The target is a DUF6984 family protein from Acinetobacter.

Target sequence: MRKLTEQEIYIINKLIGQSNLPVSLPEPLNDLYCEAVDDGGMGSIRVLYEDSNKDILLKAGDIQINYQDVDNTPVNITFLIDENFNFRELDVFKADFSPLCQPWDINNIISILPIKIILSL

Starting nanobody, numbered sequentially along the chain: QVQLQESGGGLVQPGGSLRLSCAASGFTILNYHMSWVRQAPGEGREWVSSIRDGVDPTYYADSVKGRFTIARDNVKNTLYLLMDSLKSDDTAVYYCARRERRSPLISWGQGTQVTVSS

Folding the sequences together gives this model.
């Protein structure tokens, strides 16, 4: 487990700031711990809340960030929340399934847009 | 048992069109990140197009953007690649690939041959 990076905090704030959902996340974000999601190195992280072992139902967030990795591959960044609207995960999809080439560079963000939620989580 | 079976390849003239299909069994394609990847003779695999699980965004390599369209039919549990304005450089074996959102695993189909020549 580790703390969020400045770039991860920036990305989370951009997602939440544009969301129409009542997303909740403890502040200050600098004090939160996270761990990598085992997604093949695409950059997904889970935010760690207090020491409780719970099975949490996850729901999709309503904002996406389009990002371009340095290998020119599109990357889509969204978020997952729980039933109480707590921010749970930064959810990352790199289009060719390859690992993220470097730590986030916020200058490589292309756009921030709503995303339609098709699945019921 | 996860299976991906591609079909719809063939011989086509430049400027022609094809529709590739990837029939999926053992899982629901809506719940997975799905991709098309191609391999030309003597070359490595090249990513072509992807569609996200559960949401709309689609992605294309620059070499196919504007010519190819990825789509899925959730009733038939089938992924498609609609290929228009085909060029000789599009000649390759095309593979369907699956990645689970929270897993490093990739499942591959057997491939279908597309040949673009006069």
């Amino acid at each position: 487990m580790r703390k969020l990076t400045e770039q991860e905090i920036y990305i989370i704030n951009k997602l939440i700031g544009q969301s129409n959902l009542p997303v909740s996340l403890p502040e200050p974000l600098n004090d939160l711990y996270c761990e990598a999601v085992d997604d093949g190195g695409m950059g997904s992280i889970r935010v760690l809340y207090e020491d409780s072992n719970k099975d949490i139902l996850l729901k999709a967030g309503d904002i996406q960030i389009n990002y371009q990795d340095v290998d020119n591959t599109p990357v889509n960044i969204t978020f997952l929340i729980d039933e109480n609207f707590n921010f749970r995960e930064l959810d990352v999809f790199k289009a060719d399934f390859s690992p993220l080439c470097q730590p986030w560079d916020i200058n490589n963000i292309i756009s921030i847009l709503p995303i339609k939620i098709i699945l019921s989580l | 048992q996860v299976q991906l079976q591609e079909s719809g390849g063939g011989l086509v003239q430049p400027g022609g069109s094809l529709r590739l299909s990837c029939a999926a069994s053992g899982f629901t394609i809506l719940n997975y990140h799905m991709s098309w990847v191609r391999q030309a003779p003597g070359e490595g695999r090249e990513w072509v197009s992807s569609i996200r699980d559960g949401v709309d965004p689609t992605y294309y390599a620059d070499s196919v953007k504007g010519r190819f369209t990825i789509a899925r039919d959730n009733v038939k549990n089938t992924l498609y690649l609609l290929m228009d304005s085909l060029k000789s450089d599009d000649t390759a074996v095309y593979y369907c690939a699956r990645r689970e959102r929270r897993s490093p695993l990739i499942s591959w189909g057997q491939g279908t041959q597309v040949t673009v020549s006069s």

All structures and outcomes here are computed rather than measured, so read every effect on binding as a prediction.

Round 1. Would dropping the binder mutation P104L from the panel mean missing a better binder?

Result: No, drop it; predicted binding falls sharply. In the binder's CDR3 loop, Pro104 rests against target Asp38. The leucine variant cannot be placed reliably on the target, so its contacts are unknown. Proline's rigid ring may hold the loop in a useful shape. The starting design remains the template, the best design so far.

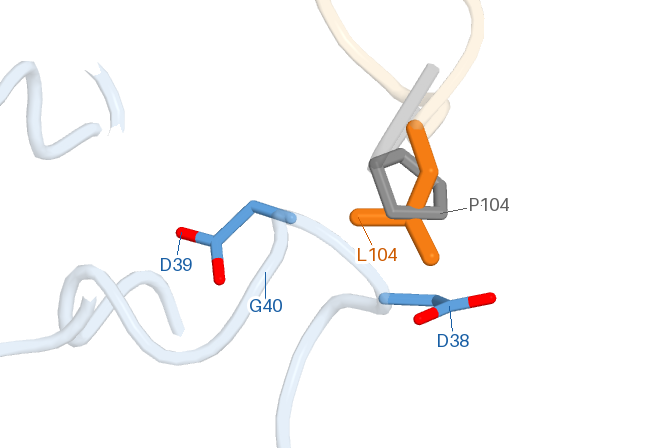
P104L near target Asp38, Asp39 and Gly40, with the old side chain gray, the new one orange and target residues blue. The close-ups each come from a single predicted structure, whose polar contacts are dashed; the text goes by what most predictions agree on, which may be fewer bonds.

Round 2. Does the R98Y, R101N, S103H variant weaken or strengthen the binder's association with the target?

Result: It weakens the modelled association, and the template stays. In CDR3, positions 98 and 101 only graze target Phe97 and Asp91, respectively, before and after. His103 loses the backbone hydrogen bond that Ser103 makes with target Asp38, but the decline cannot be assigned to any one mutation.

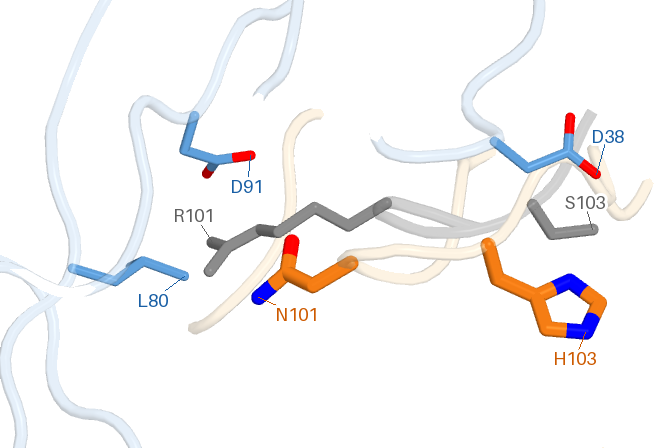
S103H and R101N with target Asp38, Leu80 and Asp91.

Round 3. Is the effect of V55Y on affinity enhancing, neutral or detrimental?

Result: Neutral, as predicted by the model. Val55 in CDR2 lies against target Ile115; tyrosine keeps that contact and also reaches target Ala60. Touching more of the target brings no clear benefit here, and the template keeps valine.

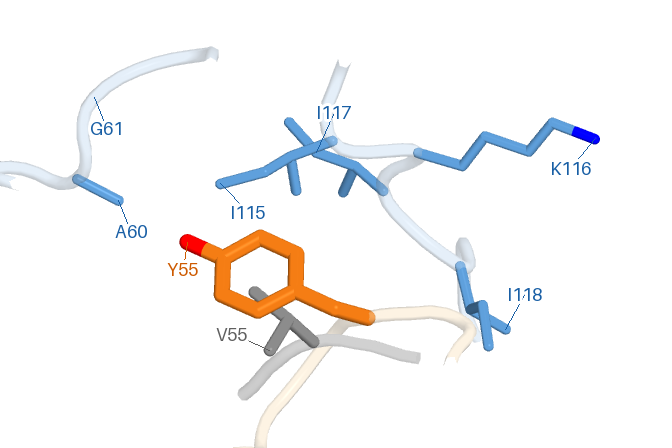
V55Y with target Ala60, Gly61 and Ile115 through Ile118.

Round 4. Would leaving out H33D mean missing a better binder?

Result: Yes, keep it; it is predicted to bind better. His33 in CDR1 touches target Phe93 and Phe97, while aspartate touches only Phe93. Elsewhere, binder Arg102 settles against target Leu58, Leu80 and Glu89, and binder Ser103 loses its backbone bond to target Asp38. Aspartate is an unlikely partner for aromatic rings, so the gain may come from the shift in CDR3. H33D enters the template.

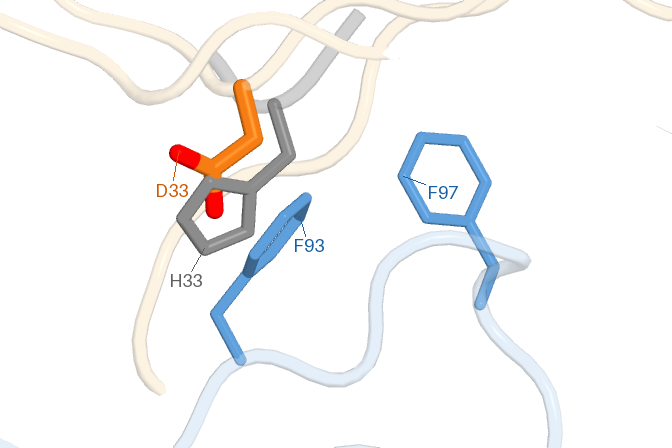
H33D beside target Phe93 and Phe97.

Round 5. Does P57I weaken or strengthen the association?

Result: It strengthens the predicted association and joins the template. Both proline and isoleucine at this CDR2 position only brush target Gln64 and Asn76. However, binder Gly54 gains a backbone hydrogen bond with target Ile118 and binder Asp33 reaches target Phe97, while binder Val55 leaves target Lys116. Removing proline's constraint may let the loop pair with the target backbone.

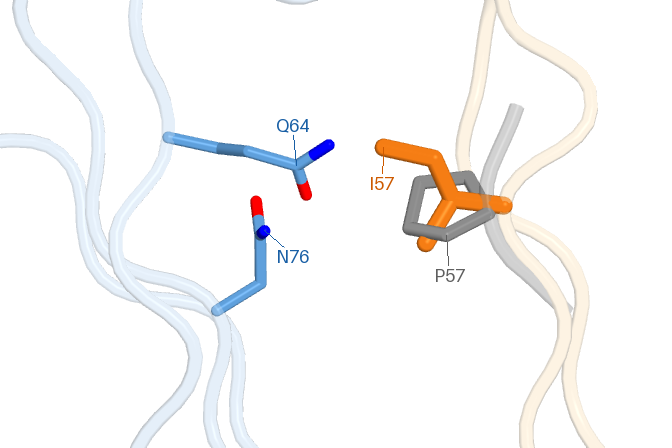
P57I beside target Gln64 and Asn76.

Round 6. How would you classify D33I, R102N and S103N together: enhancing, neutral or detrimental?

Result: Detrimental, with a large computed loss. Binder Ile33 keeps the contacts with target Phe93 and Phe97. In CDR3, Asn102 retains target Val37 but gives up Leu58, Leu80 and the salt bridge to Glu89, while Asn103 gains a backbone bond to target Asp38. Binder Arg99 also trades contact with target Met42 for a bond to the Phe97 backbone. No single cause is isolated, and the template is unchanged.

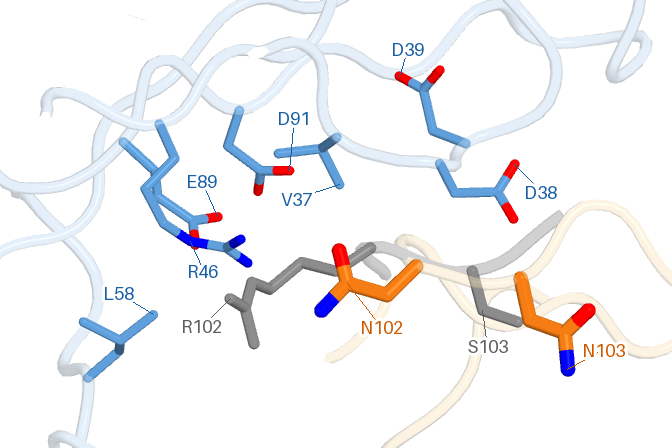
R102N and S103N with target residues including Val37, Asp38, Leu58 and Glu89.

Round 7. Would discarding the G54L, V55S, D56G variant cost the panel a better binder?

Result: No, drop it; expected binding declines. This stretch of CDR2 loses Gly54's backbone bond to target Ile118, Val55's contacts with target Ile115 and Ile117, and Asp56's contact with target Ile118. Detaching from this hydrophobic segment plausibly explains the decline, though contacts in the other loops shift too.

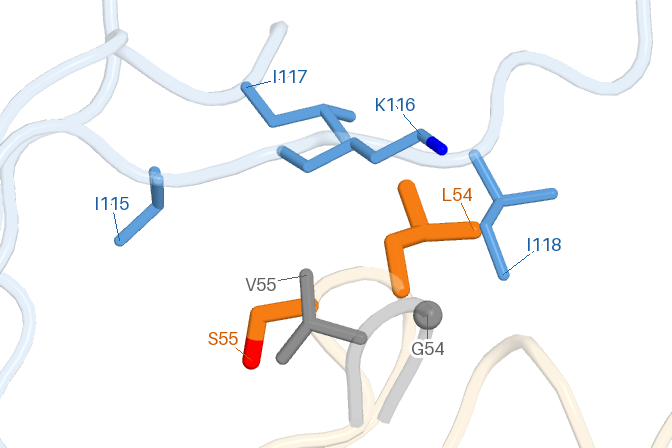
G54L and V55S along target Ile115 through Ile118.

Round 8. Does R99V loosen or tighten the binder's hold on the target?

Result: It loosens it greatly in the model. Arg99 in CDR3 lies against target Met42 and Phe97, whereas the short, branched valine reaches only Phe97. Binder Arg101 picks up target Met42 and bonds to the backbone of target Val92, apparently without compensating. Position 99 may need length, positive charge or both. The template keeps arginine.

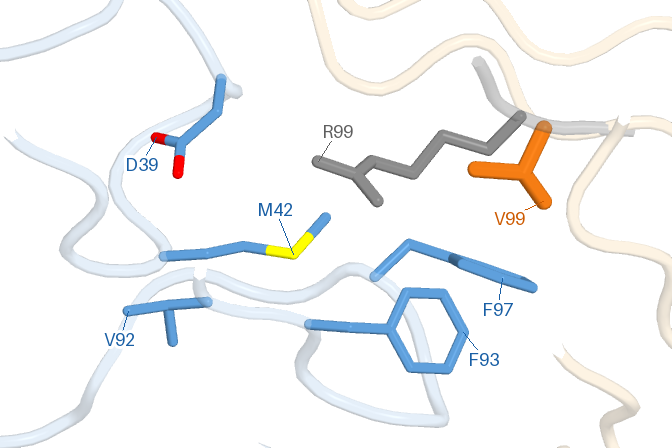
R99V with target Asp39, Met42, Val92, Phe93 and Phe97.

Round 9. Is the combination of D33H, V55T and R99K enhancing, neutral or detrimental?

Result: Enhancing for predicted affinity, and all three enter the template. Binder Lys99 keeps target Met42 and Phe97 and adds a hydrogen bond to the backbone of target Asp39. The restored His33 touches the same two target phenylalanines as Asp33, and binder Thr55 keeps target Ile115 but loses Ile117. Binder Arg52 and Ser103 gain hydrogen bonds to target Thr78 and Asp38, respectively. Lysine's amino group plausibly suits the acidic target loop, but the credit belongs to the set.

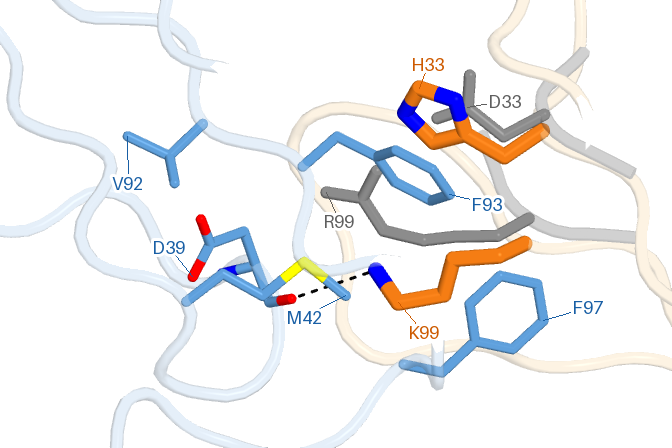
R99K and D33H with target residues including Asp39, Met42, Phe93 and Phe97.

Round 10. If K99E leaves the panel, does a better binder go with it?

Result: No, drop it; computed binding is far weaker. Binder Glu99 still touches target Phe97 but loses Met42 and the bond to the Asp39 backbone. A carboxylate cannot donate that hydrogen bond, and it is probably repelled by target Asp38 and Asp39.

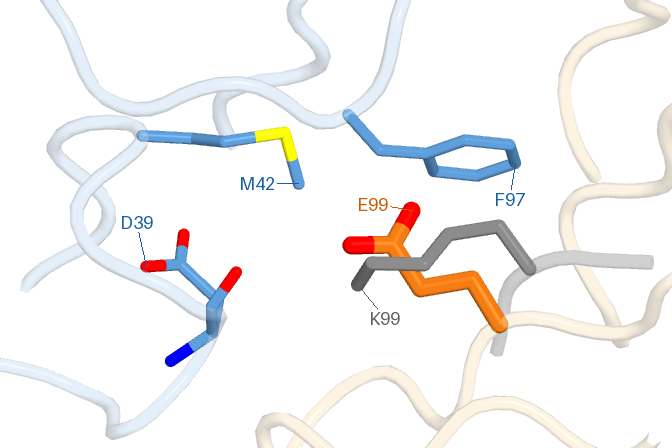
K99E with target Asp39, Met42 and Phe97.

Round 11. Does R52A weaken or strengthen the association?

Result: Neither; predicted binding is about the same. Arg52 in CDR2 hydrogen-bonds to target Asn76 and Thr78, leans on Phe93 and forms a salt bridge with Asp91. Alanine keeps only Phe93. Binder Arg102 gains target Leu80, but the contacts do not explain why so much can be lost so cheaply. Arg52 stays in the template.

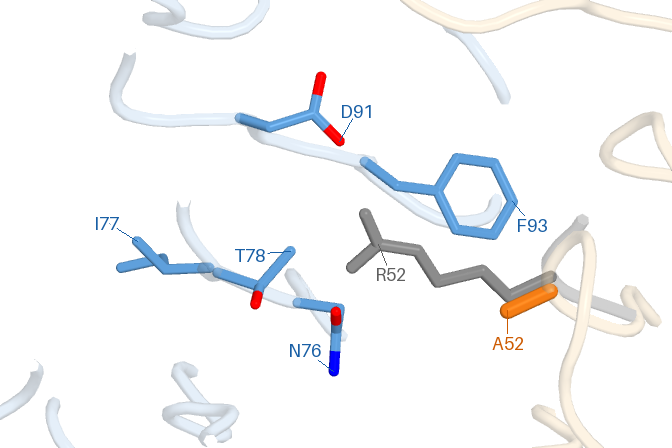
R52A with target residues including Asn76, Thr78, Asp91 and Phe93.

Round 12. How would you classify L30I: enhancing, neutral or detrimental?

Result: Neutral in the model. Leu30 in CDR1 sits against target Ile118, Leu119 and Ser120, while isoleucine makes no lasting contact. These contacts near the end of the target chain therefore seem to contribute little. The template keeps leucine.

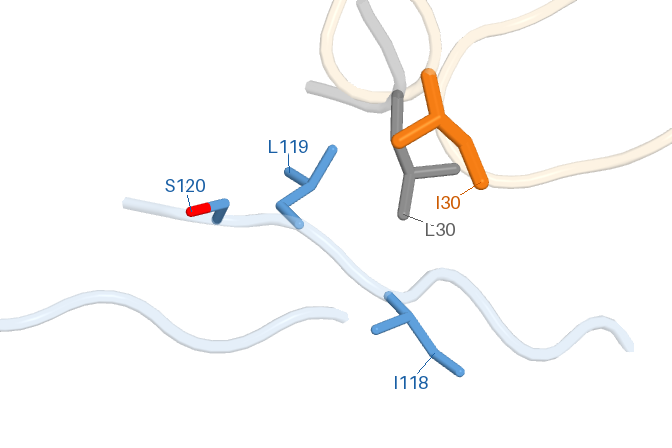
L30I beside target Ile118, Leu119 and Ser120.

Round 13. Would dropping L30Y mean missing a better binder?

Result: No, drop it; predicted binding declines. Of leucine's three target partners, tyrosine retains only Ile118. Two hydrogen bonds also disappear, from binder Arg52 to target Thr78 and from binder Gly54 to target Ile118. Since isoleucine sheds the local contacts harmlessly, the likelier problem is that the bulky ring disturbs neighbouring CDR2.

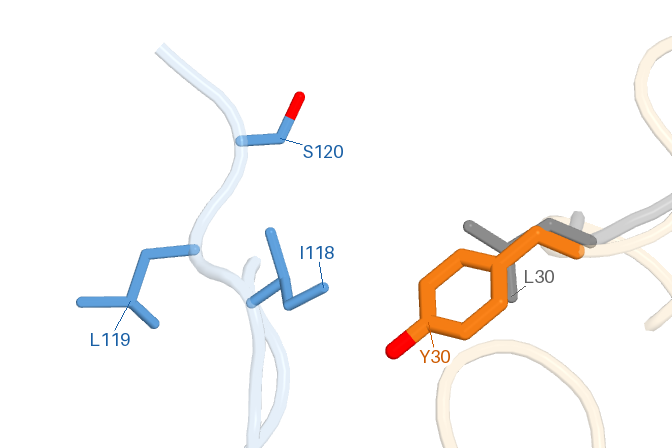
L30Y beside target Ile118, Leu119 and Ser120.

Round 14. Does S103L weaken or strengthen the association?

Result: It does neither to any clear degree in the prediction, so the template stays. Binder Leu103 only skims target Asp38 and Asp39, and serine's backbone bond to Asp38 is gone. As in round 4, that bond appears dispensable.

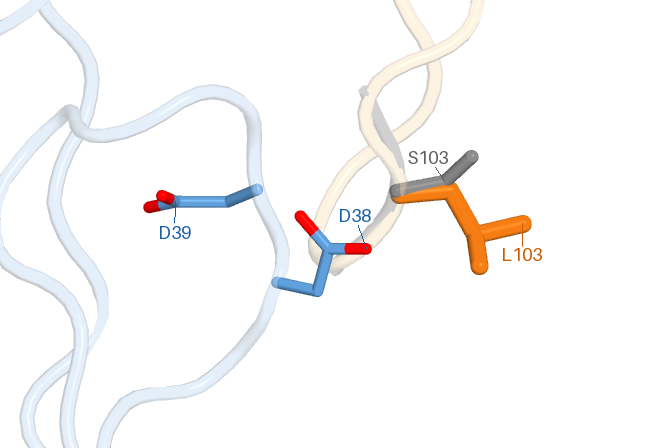
S103L beside target Asp38 and Asp39.

Round 15. Are L30P, R52K and T55R together enhancing, neutral or detrimental?

Result: Detrimental to modelled affinity, and none is carried forward. Binder Pro30 loses steady contact with the target. Binder Lys52 preserves target Asn76, Phe93 and the Asp91 salt bridge but loses Thr78, while binder Arg55 still meets target Ile115. The backbone bond between binder Gly54 and target Ile118 disappears, as in rounds 7 and 13. That loss may matter, although the responsible mutation is unknown.

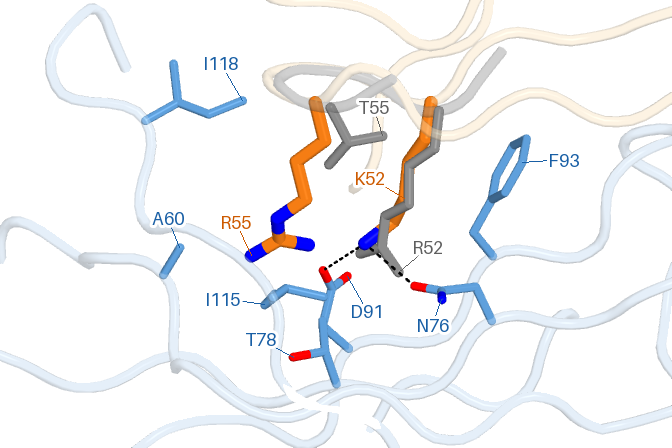
R52K and T55R with target residues including Asn76, Thr78, Asp91 and Ile115.

Round 16. Would leaving R102G off the panel mean missing a better binder?

Result: Yes, keep it; predicted binding improves. Arg102 in CDR3 touches target Val37 and forms a salt bridge with target Glu89, but also sits near the positive charge of target Arg46. Glycine only grazes target Val37, Asp38 and Asp39. Relief from repulsion, or extra backbone freedom, may outweigh the lost salt bridge. Asparagine also removes this charge in round 6, but two accompanying mutations obscure its effect. R102G joins the template.

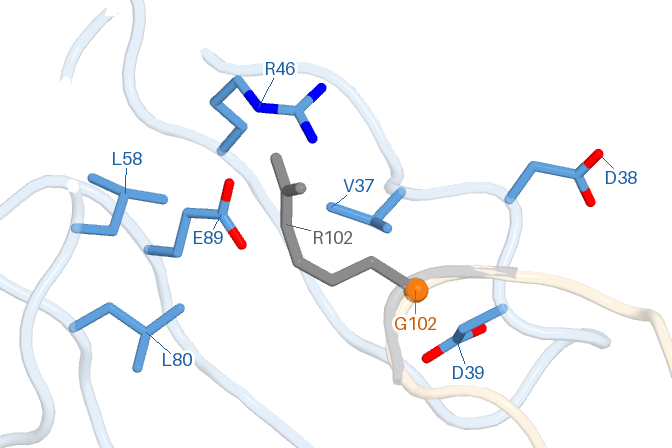
R102G with target residues including Val37, Arg46 and Glu89.

Round 17. Does S103P loosen or tighten the binder's hold?

Result: It loosens the predicted hold greatly, and the template keeps serine. The backbone bond to target Asp38 is lost, as is binder Pro104's contact with that residue. Like charges also approach: binder Asp53 nears target Asp91, and binder Arg101 nears target Arg46. Because leucine loses the same bond without penalty, proline probably does its harm by bending the loop and shifting the binder's pose.

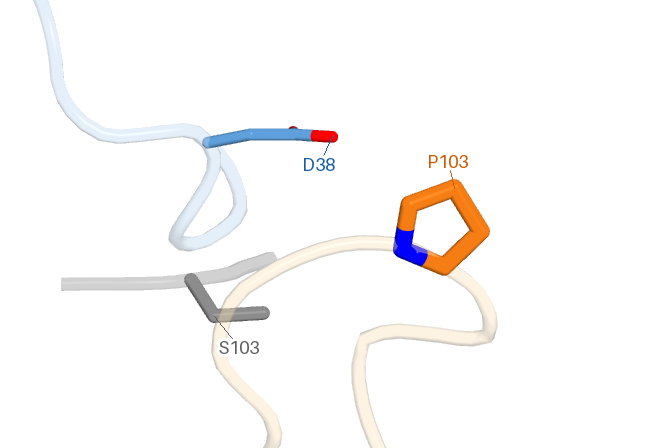
S103P beside target Asp38, with the old binder laid onto the new pose.

Round 18. Is the effect of R52S on affinity enhancing, neutral or detrimental?

Result: Strongly detrimental in the prediction, so Arg52 stays. Binder Ser52 keeps target Phe93 but loses the hydrogen bonds to Asn76 and Thr78 and the salt bridge to Asp91. Alanine gives up the same interactions without clear cost, so these contacts alone do not explain the result. A poorly satisfied serine hydroxyl may be costly, or the template may depend more on Arg52 once Arg102 is gone.

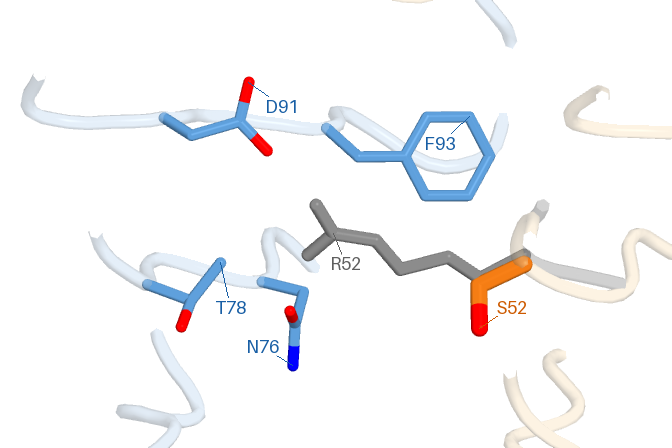
R52S with target Asn76, Thr78, Asp91 and Phe93.

The best design in the series is the round 16 template, which differs from the start by V55T, P57I, R99K and R102G. Its predicted binding is far better than the start's, and its interface is modelled with confidence.

Final sequence: QVQLQESGGGLVQPGGSLRLSCAASGFTILNYHMSWVRQAPGEGREWVSSIRDGTDITYYADSVKGRFTIARDNVKNTLYLLMDSLKSDDTAVYYCARKERGSPLISWGQGTQVTVSS

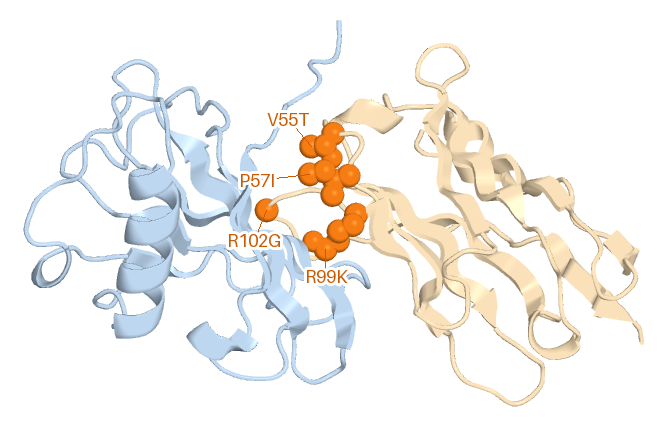
The whole final complex, with the target pale blue, the binder pale orange and the side chains that differ from the start as orange spheres.

The predictions favor a binder that covers target Phe93, Ala95 and Phe97 with aromatic and compact side chains. Binder His33, Ser35, Trp47, Ser50, Tyr59 and Ile106 provide this cover, with Trp47 and Ser50 also bonding to the target Ala95 backbone. Of these, only position 33 is varied, and both histidine and aspartate appear there in improved designs.

Facing the target's acidic loop, the predictions favor a long, positive side chain at binder position 99, with lysine reaching target Asp39, Met42 and Phe97. They also favor glycine over arginine at binder position 102, near target Arg46, and proline at 104. Position 103 accepts serine or leucine. In CDR2, they favor Ile57 and a loop shape that lets Gly54 pair with the backbone of target Ile118, while position 55 accommodates valine, tyrosine or threonine against target Ile115. Binder Arg52 is the safest partner for target Asn76, Thr78 and Asp91, although alanine is tolerated in one template.

The binder choices predicted to be worth avoiding are valine or glutamate at 99, proline at 103, leucine at 104, serine at 52, tyrosine at 30, and combinations that pull CDR2 away from target Ile115 through Ile118.